Interviewer: The target is a Citrus protein containing a 3'-5' exonuclease domain, with this sequence: MGKYELDIQGNNMKVTVVDHAALIDDNVAALKALLKRQRVVGIDVKFNHRCTKKAEMLILCAGNRCLIIQLCHLGQIPESLKKFLADETICFVGIEMNGKVDGLGRCNLRCKTAVELGHFAARVLKKPHISSFGLAKLAREVGIHNSLASGFNGYAPSWSARAFSNEQIKFAVHEAFAYYVIGDRVLSSLDA

The starting design is an 87-residue minibinder: GLQKMLDEFKALSKKFLEVSGKKDDPIYKSLINEPIWFAREAFRKRGTGEGEKLEKEAKNLLKKNYKFIKEELEEAKKELADSGDNN

A model of the two together, with the target as the first chain:
């Protein structure tokens, strides 16, 4: 289990890398505790570079936390993770979600409330024209004008690696964190 | 109270899903289920400090999401009426 404290897009974030099934219960519970007032989670799936249908890493971002689960190292998937992803009170937001949901399904993980971020923003904000916007444009729609880039200049690592540098972790999670921040701001638009 | 708000939200949500046909749409699944969950938790923890916090949150979510679902229902009714006029 790796623990990191990183600056991601100007935010001090706690990132945890879980590579063993016994570590899942506590880390899922910690992430769920952040959702008492926010029911959106940024989600991403990283695939094997050679076998592009093989999901190797699941990334879940909420609040000041990102949870990285190396699916390729777990063996049997714990029930707590299955229940978390299947919880229909939570909106999981990301980009290119059809392929990511399919990849999770191949790992016996069902996520029925996974949503394309652009579609989510378009519907909740009642702006149909933004449904096809890329991440930077969606960010601007909710008042985020800072760069979302990771700052990483290297090649993407093997997602099954047993160790990652701080910059590799930042590269892995920066988009899922952005999905979370944008999704959270989209939901906040419903506050009267 | 909370029970009345919950009952009204459930009725509105049921009507919306019937008119729109969007019971499997993940956006509406989450926006409908979230306030219901908070209301159920508030009832389960009634009489505690946590229960009071949950009740306040549930009322806020029910009110917020009720307004949104009601707007979506009116749009769905309009779309259905426009479809019928094409026949």

How does it sit?

Designer: Every structure and binding outcome here is a computational estimate, and none has been measured. The binder's second helix lays Pro26 and Ile27 against target Val115, and Trp37 against target Arg39 and Thr89. Its third helix sets Phe68 on target Val124 and Leu190, with salt bridges on either side.

Interviewer: Does the candidate with aspartate in place of Asn65 outperform the start?

Designer: No, predicted performance is on par. Asn65, on the third helix, only grazes target Leu190. The aspartate forms a salt bridge with target Arg50, but in a different binding pose. The start remains the best design so far.

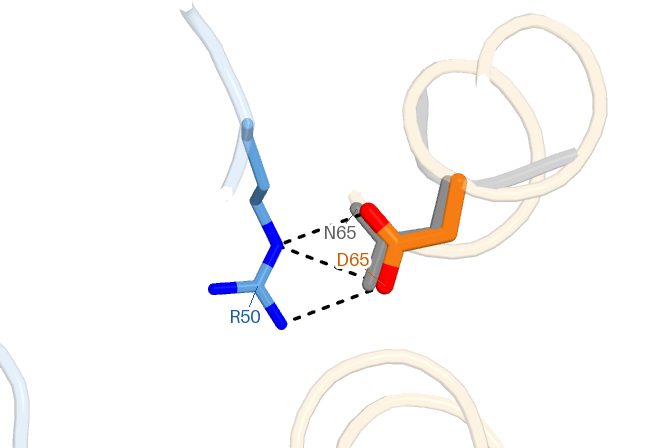
Aspartate in place of Asn65 near target Arg50, with the old binder laid onto the new pose, the old side chain gray, the new one orange and the target residue blue. Only one of the repeated predictions is pictured each time, with dashes for its possible hydrogen bonds; the text counts only contacts that most of the models share.

Interviewer: Would you expect aspartate in place of Glu72 to loosen the hold?

Designer: Yes, the predicted hold loosens. Glu72 reaches from the third helix to pair with target Lys126. The shorter aspartate may not span that gap, but this candidate has no reliable pose to confirm it. Glutamate stays.

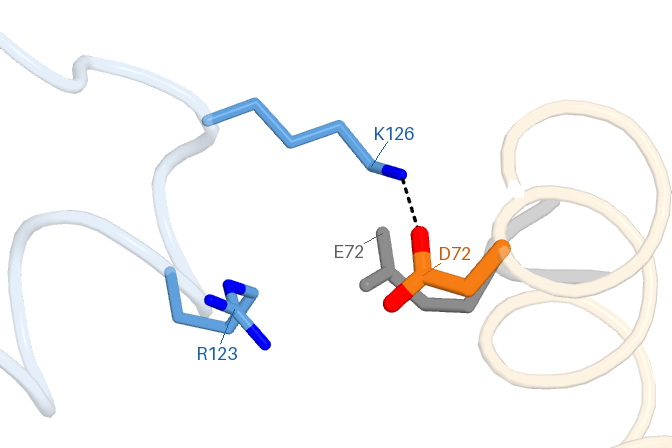
Aspartate in place of Glu72, with target Arg123 and Lys126.

Interviewer: Could asparagine in place of Asp25 give a tighter hold?

Designer: No, the modelled hold stays similar, and Asp25 remains. Neutralizing this loop residue removes its salt bridge with target Arg123, which suggests that the pair contributes little.

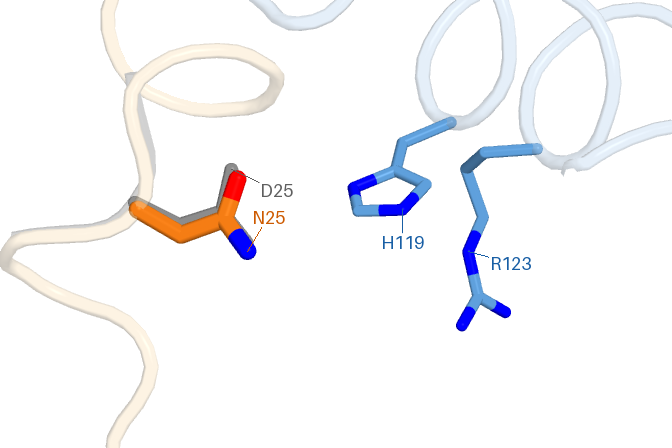
Asparagine in place of Asp25, with target His119 and Arg123.

Interviewer: Does tyrosine in place of Phe38 give better affinity?

Designer: No, predicted affinity is about equal. Phe38, on the second helix, rests on target Lys36. Tyrosine also touches target Arg37 and Arg39 and hydrogen-bonds to the backbone from Lys36 to Gln38. Those bonds may merely repay the cost of displacing water. The mutation is not kept.

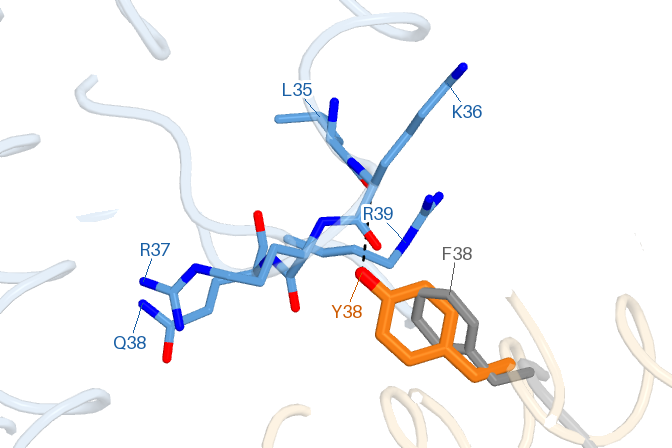
Tyrosine in place of Phe38, with target Leu35 through Arg39.

Interviewer: Does tryptophan in place of Tyr28 reduce binding?

Designer: No, computed binding holds. Either ring lies against target Arg123 from the second helix, so the larger one seems to offer nothing extra. The start is still the best design so far.

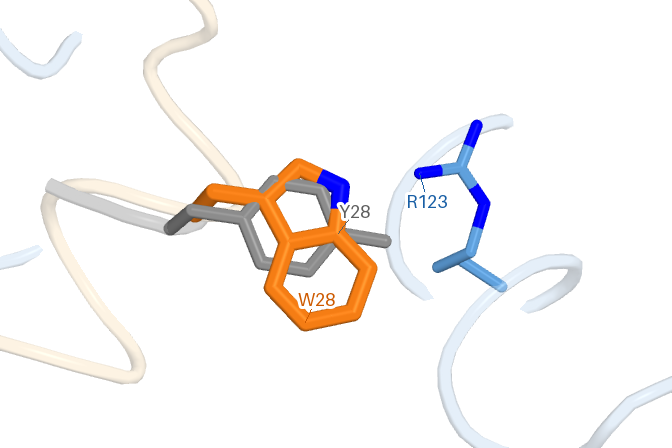
Tryptophan in place of Tyr28, with target Arg123.

Interviewer: Will arginine in place of Asn60 let the binder engage more strongly?

Designer: Yes, far more strongly in the prediction. Asn60, on the third helix, has no consistent target contact. Arginine forms a salt bridge with target Asp191 and hydrogen-bonds to the backbone of target Arg37, apparently outweighing the nearby like charge. Binder Asn33 also gains a hydrogen bond to the target's Glu88 backbone, and binder Lys64 gains bonds to target Gln38 and the Leu187 backbone. This becomes the best design so far.

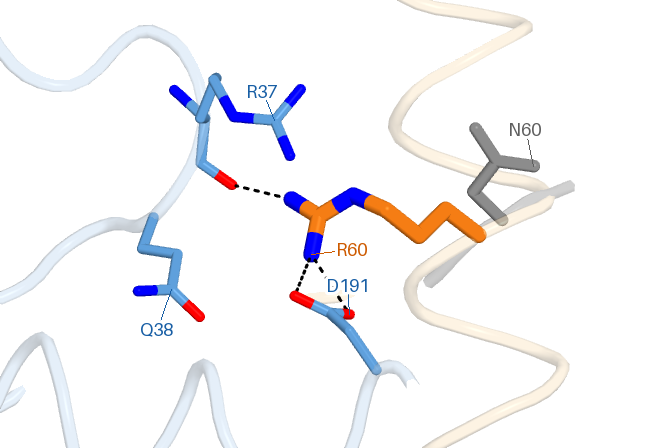
Arginine in place of Asn60, with target Arg37, Gln38 and Asp191.

Interviewer: Is it fair to say that tyrosine in place of Trp37 outperforms that design?

Designer: No, they are predicted to be on par. Both rings sit against target Arg39 and Thr89. Tyrosine adds a hydrogen bond to that arginine, perhaps offsetting its smaller surface. Trp37 stays.

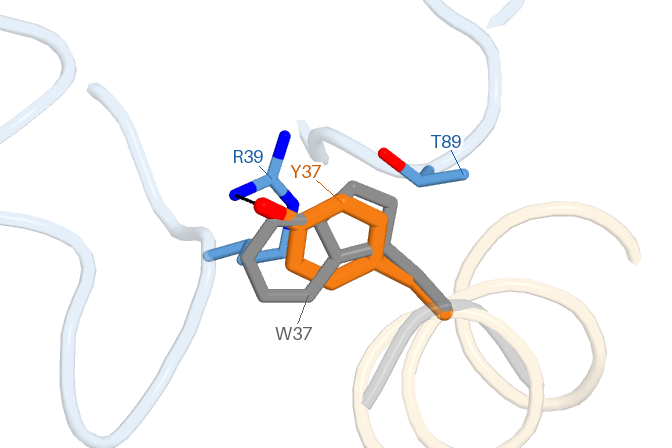
Tyrosine in place of Trp37, with target Arg39 and Thr89.

Interviewer: Would lysine in place of Arg60 loosen the hold?

Designer: Yes, the predicted hold loosens greatly. Lysine keeps the charge but loses the links to target Asp191 and the Arg37 backbone. Binder Phe38 and Glu57 also lose interactions with target Arg37. Arginine's broad guanidinium group can probably join partners that a single amino group cannot, and it is retained.

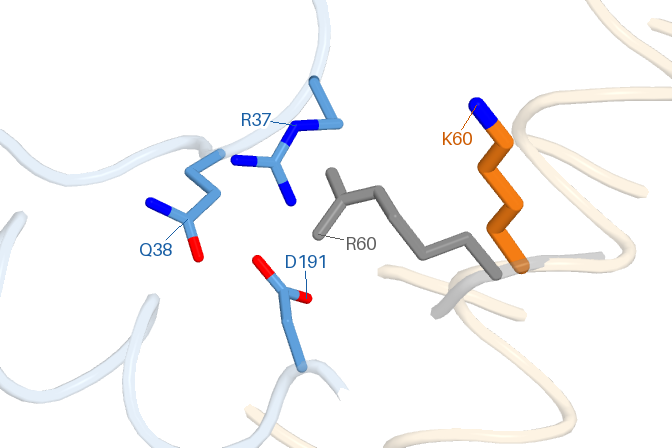
Lysine in place of Arg60, with target Arg37, Gln38 and Asp191.

Interviewer: Could tyrosine in place of Pro26 tighten the hold?

Designer: No, the modelled hold is looser. Proline, early in the second helix, fits against target Thr113, Ala114 and Val115, whereas tyrosine lies on Lys112 and Thr113. Binder Tyr28 loses its hydrogen bond to target Arg123 and binder Phe68 loses contact with it, although binder Asp25 gains a salt bridge there. The bulky ring may disturb the fit. Proline stays.

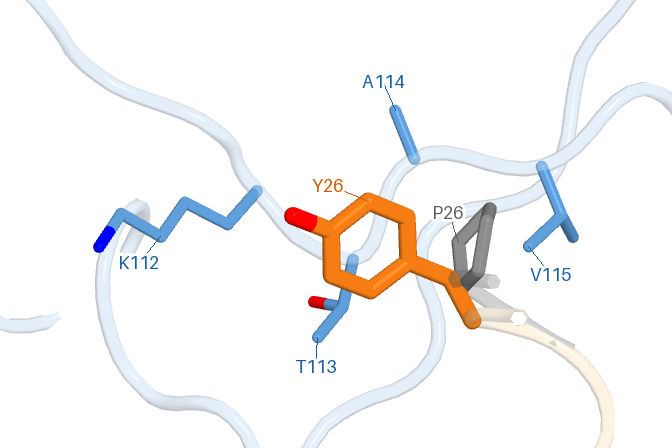
Tyrosine in place of Pro26, with target Lys112 through Val115.

Interviewer: Does aspartate in place of Glu71 improve affinity?

Designer: No, expected affinity is about equal. Glu71, on the third helix, forms a salt bridge with target Lys126, which aspartate scarcely reaches. That bridge looks dispensable, though the mutation is not carried forward.

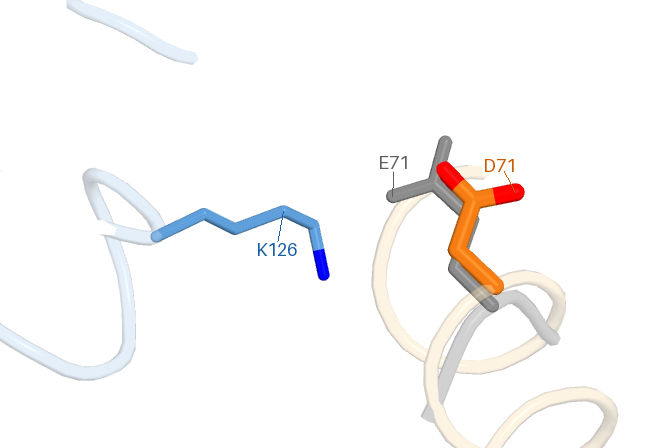
Aspartate in place of Glu71, with target Lys126.

Interviewer: Does arginine in place of Lys64 reduce binding?

Designer: No, it increases predicted binding. From the third helix, both side chains hydrogen-bond to target Gln38 and the Leu187 backbone, lean on Leu190 and pair with Asp191. The contacts therefore don't explain the gain. The best design so far now carries both Arg60 and Arg64.

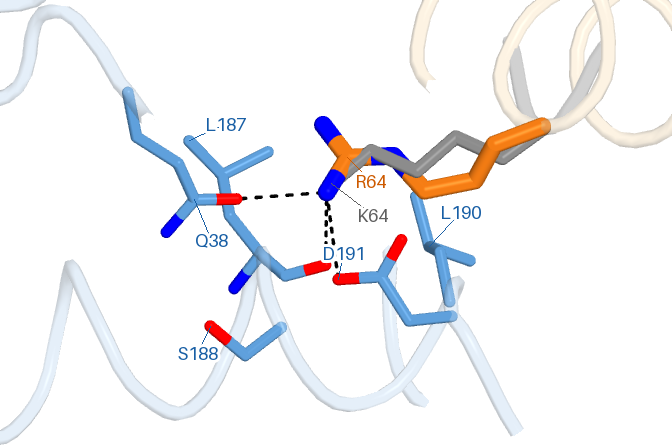
Arginine in place of Lys64, with target Gln38, Leu187, Leu190 and Asp191.

Interviewer: On that background, will tyrosine in place of Trp37 make the binder engage more strongly?

Designer: No, about as strongly, by the prediction. Tyrosine again keeps the packing against target Arg39 and Thr89 and adds a hydrogen bond to Arg39. Either aromatic seems adequate, and tryptophan remains.

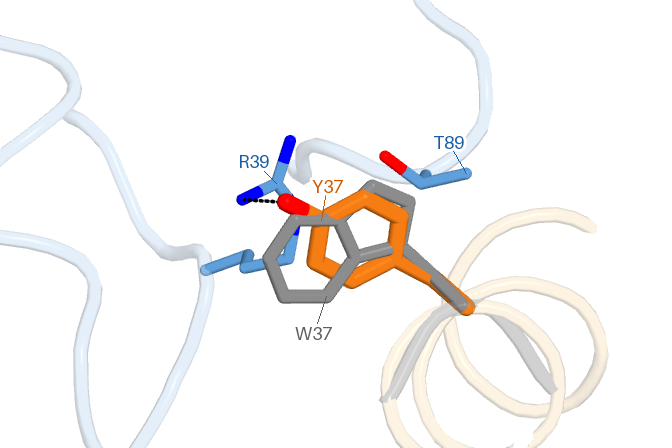
Tyrosine in place of Trp37, with target Arg39 and Thr89.

Interviewer: Does the candidate with glutamine in place of Glu57 outperform the best design so far?

Designer: No, computed performance is on par. This third-helix position loses its salt bridge with target Arg37 but still lies against it, so the charge appears unnecessary. The design stays as it is.

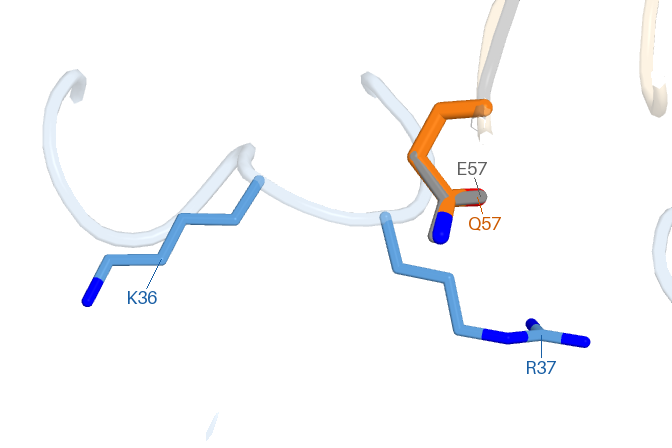
Glutamine in place of Glu57, with target Lys36 and Arg37.

Interviewer: Would you expect glutamate in place of Phe68 to loosen the hold?

Designer: Yes, the predicted hold is much looser. The ring nestles among target Arg123, Val124, Lys126 and Leu190. Glutamate probably sacrifices that packing and puts a charge against nonpolar surface, though its pose is too uncertain to show this. Phe68 is kept.

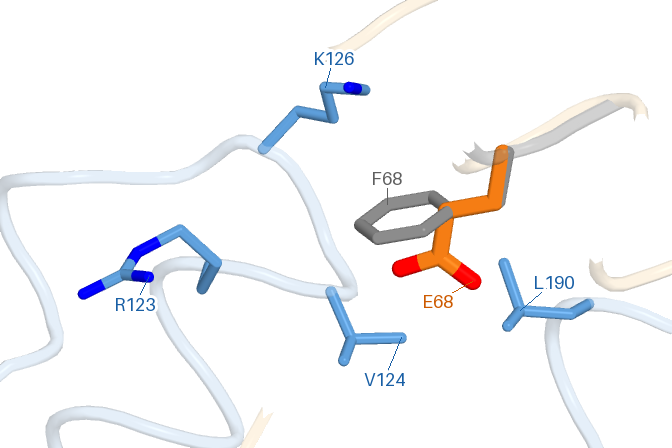
Glutamate in place of Phe68, laid onto the earlier design's pose, with target Arg123, Val124, Lys126 and Leu190.

Interviewer: With binder Arg64 present, could lysine in place of Arg60 give a tighter hold?

Designer: No, the modelled hold is looser. Lysine remains near the positive charge of target Arg37, without the hydrogen bond to its backbone or the salt bridge to target Asp191. Binder Lys29 and Glu57 also lose their salt bridges to target Glu88 and Arg37, respectively. Arg60 stays.

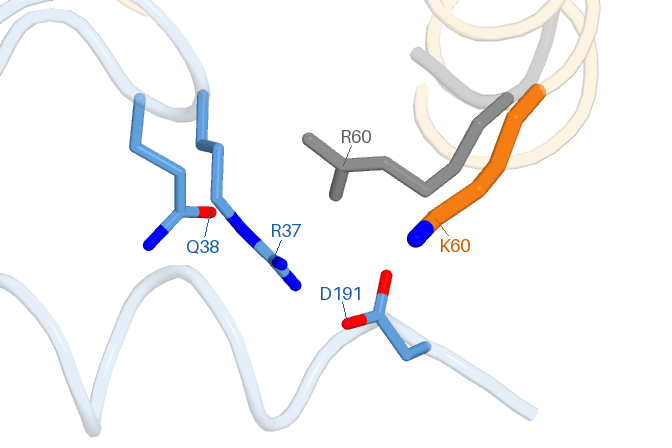
Lysine in place of Arg60, with target Arg37, Gln38 and Asp191.

Interviewer: Which design is best overall?

Designer: The one with arginine in place of both Asn60 and Lys64, predicted to bind far better than the start: GLQKMLDEFKALSKKFLEVSGKKDDPIYKSLINEPIWFAREAFRKRGTGEGEKLEKEAKRLLKRNYKFIKEELEEAKKELADSGDNN

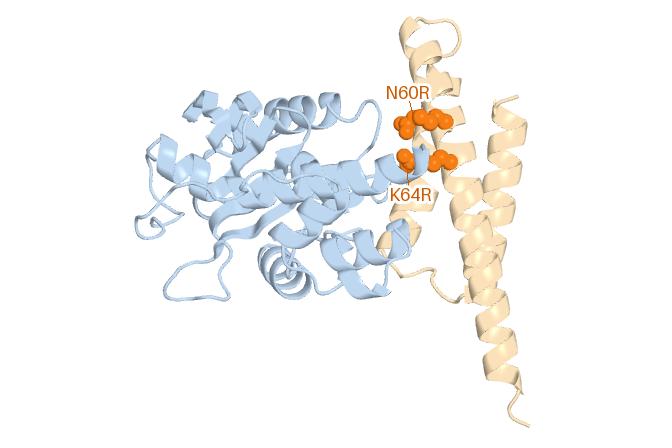
The whole final complex, with the target pale blue, the binder pale orange, and binder Arg60 and Arg64 as orange spheres.

Interviewer: What does this target want from a binder?

Designer: The predictions favor arginines at binder positions 60 and 64, linking target Asp191 with the loop at Arg37 and Gln38. They also favor phenylalanine at 68 against target Val124 and Leu190, glutamate at 72 reaching target Lys126, and compact proline at 26 beside target Val115.

They tolerate the aromatic swaps at binder positions 28, 37 and 38, and the loss of individual salt bridges at 25, 57 and 71, so an extra polar contact does not by itself mean better predicted binding. They argue against lysine at 60, a shorter acid at 72, a bulky ring at 26 and a negative charge at 68.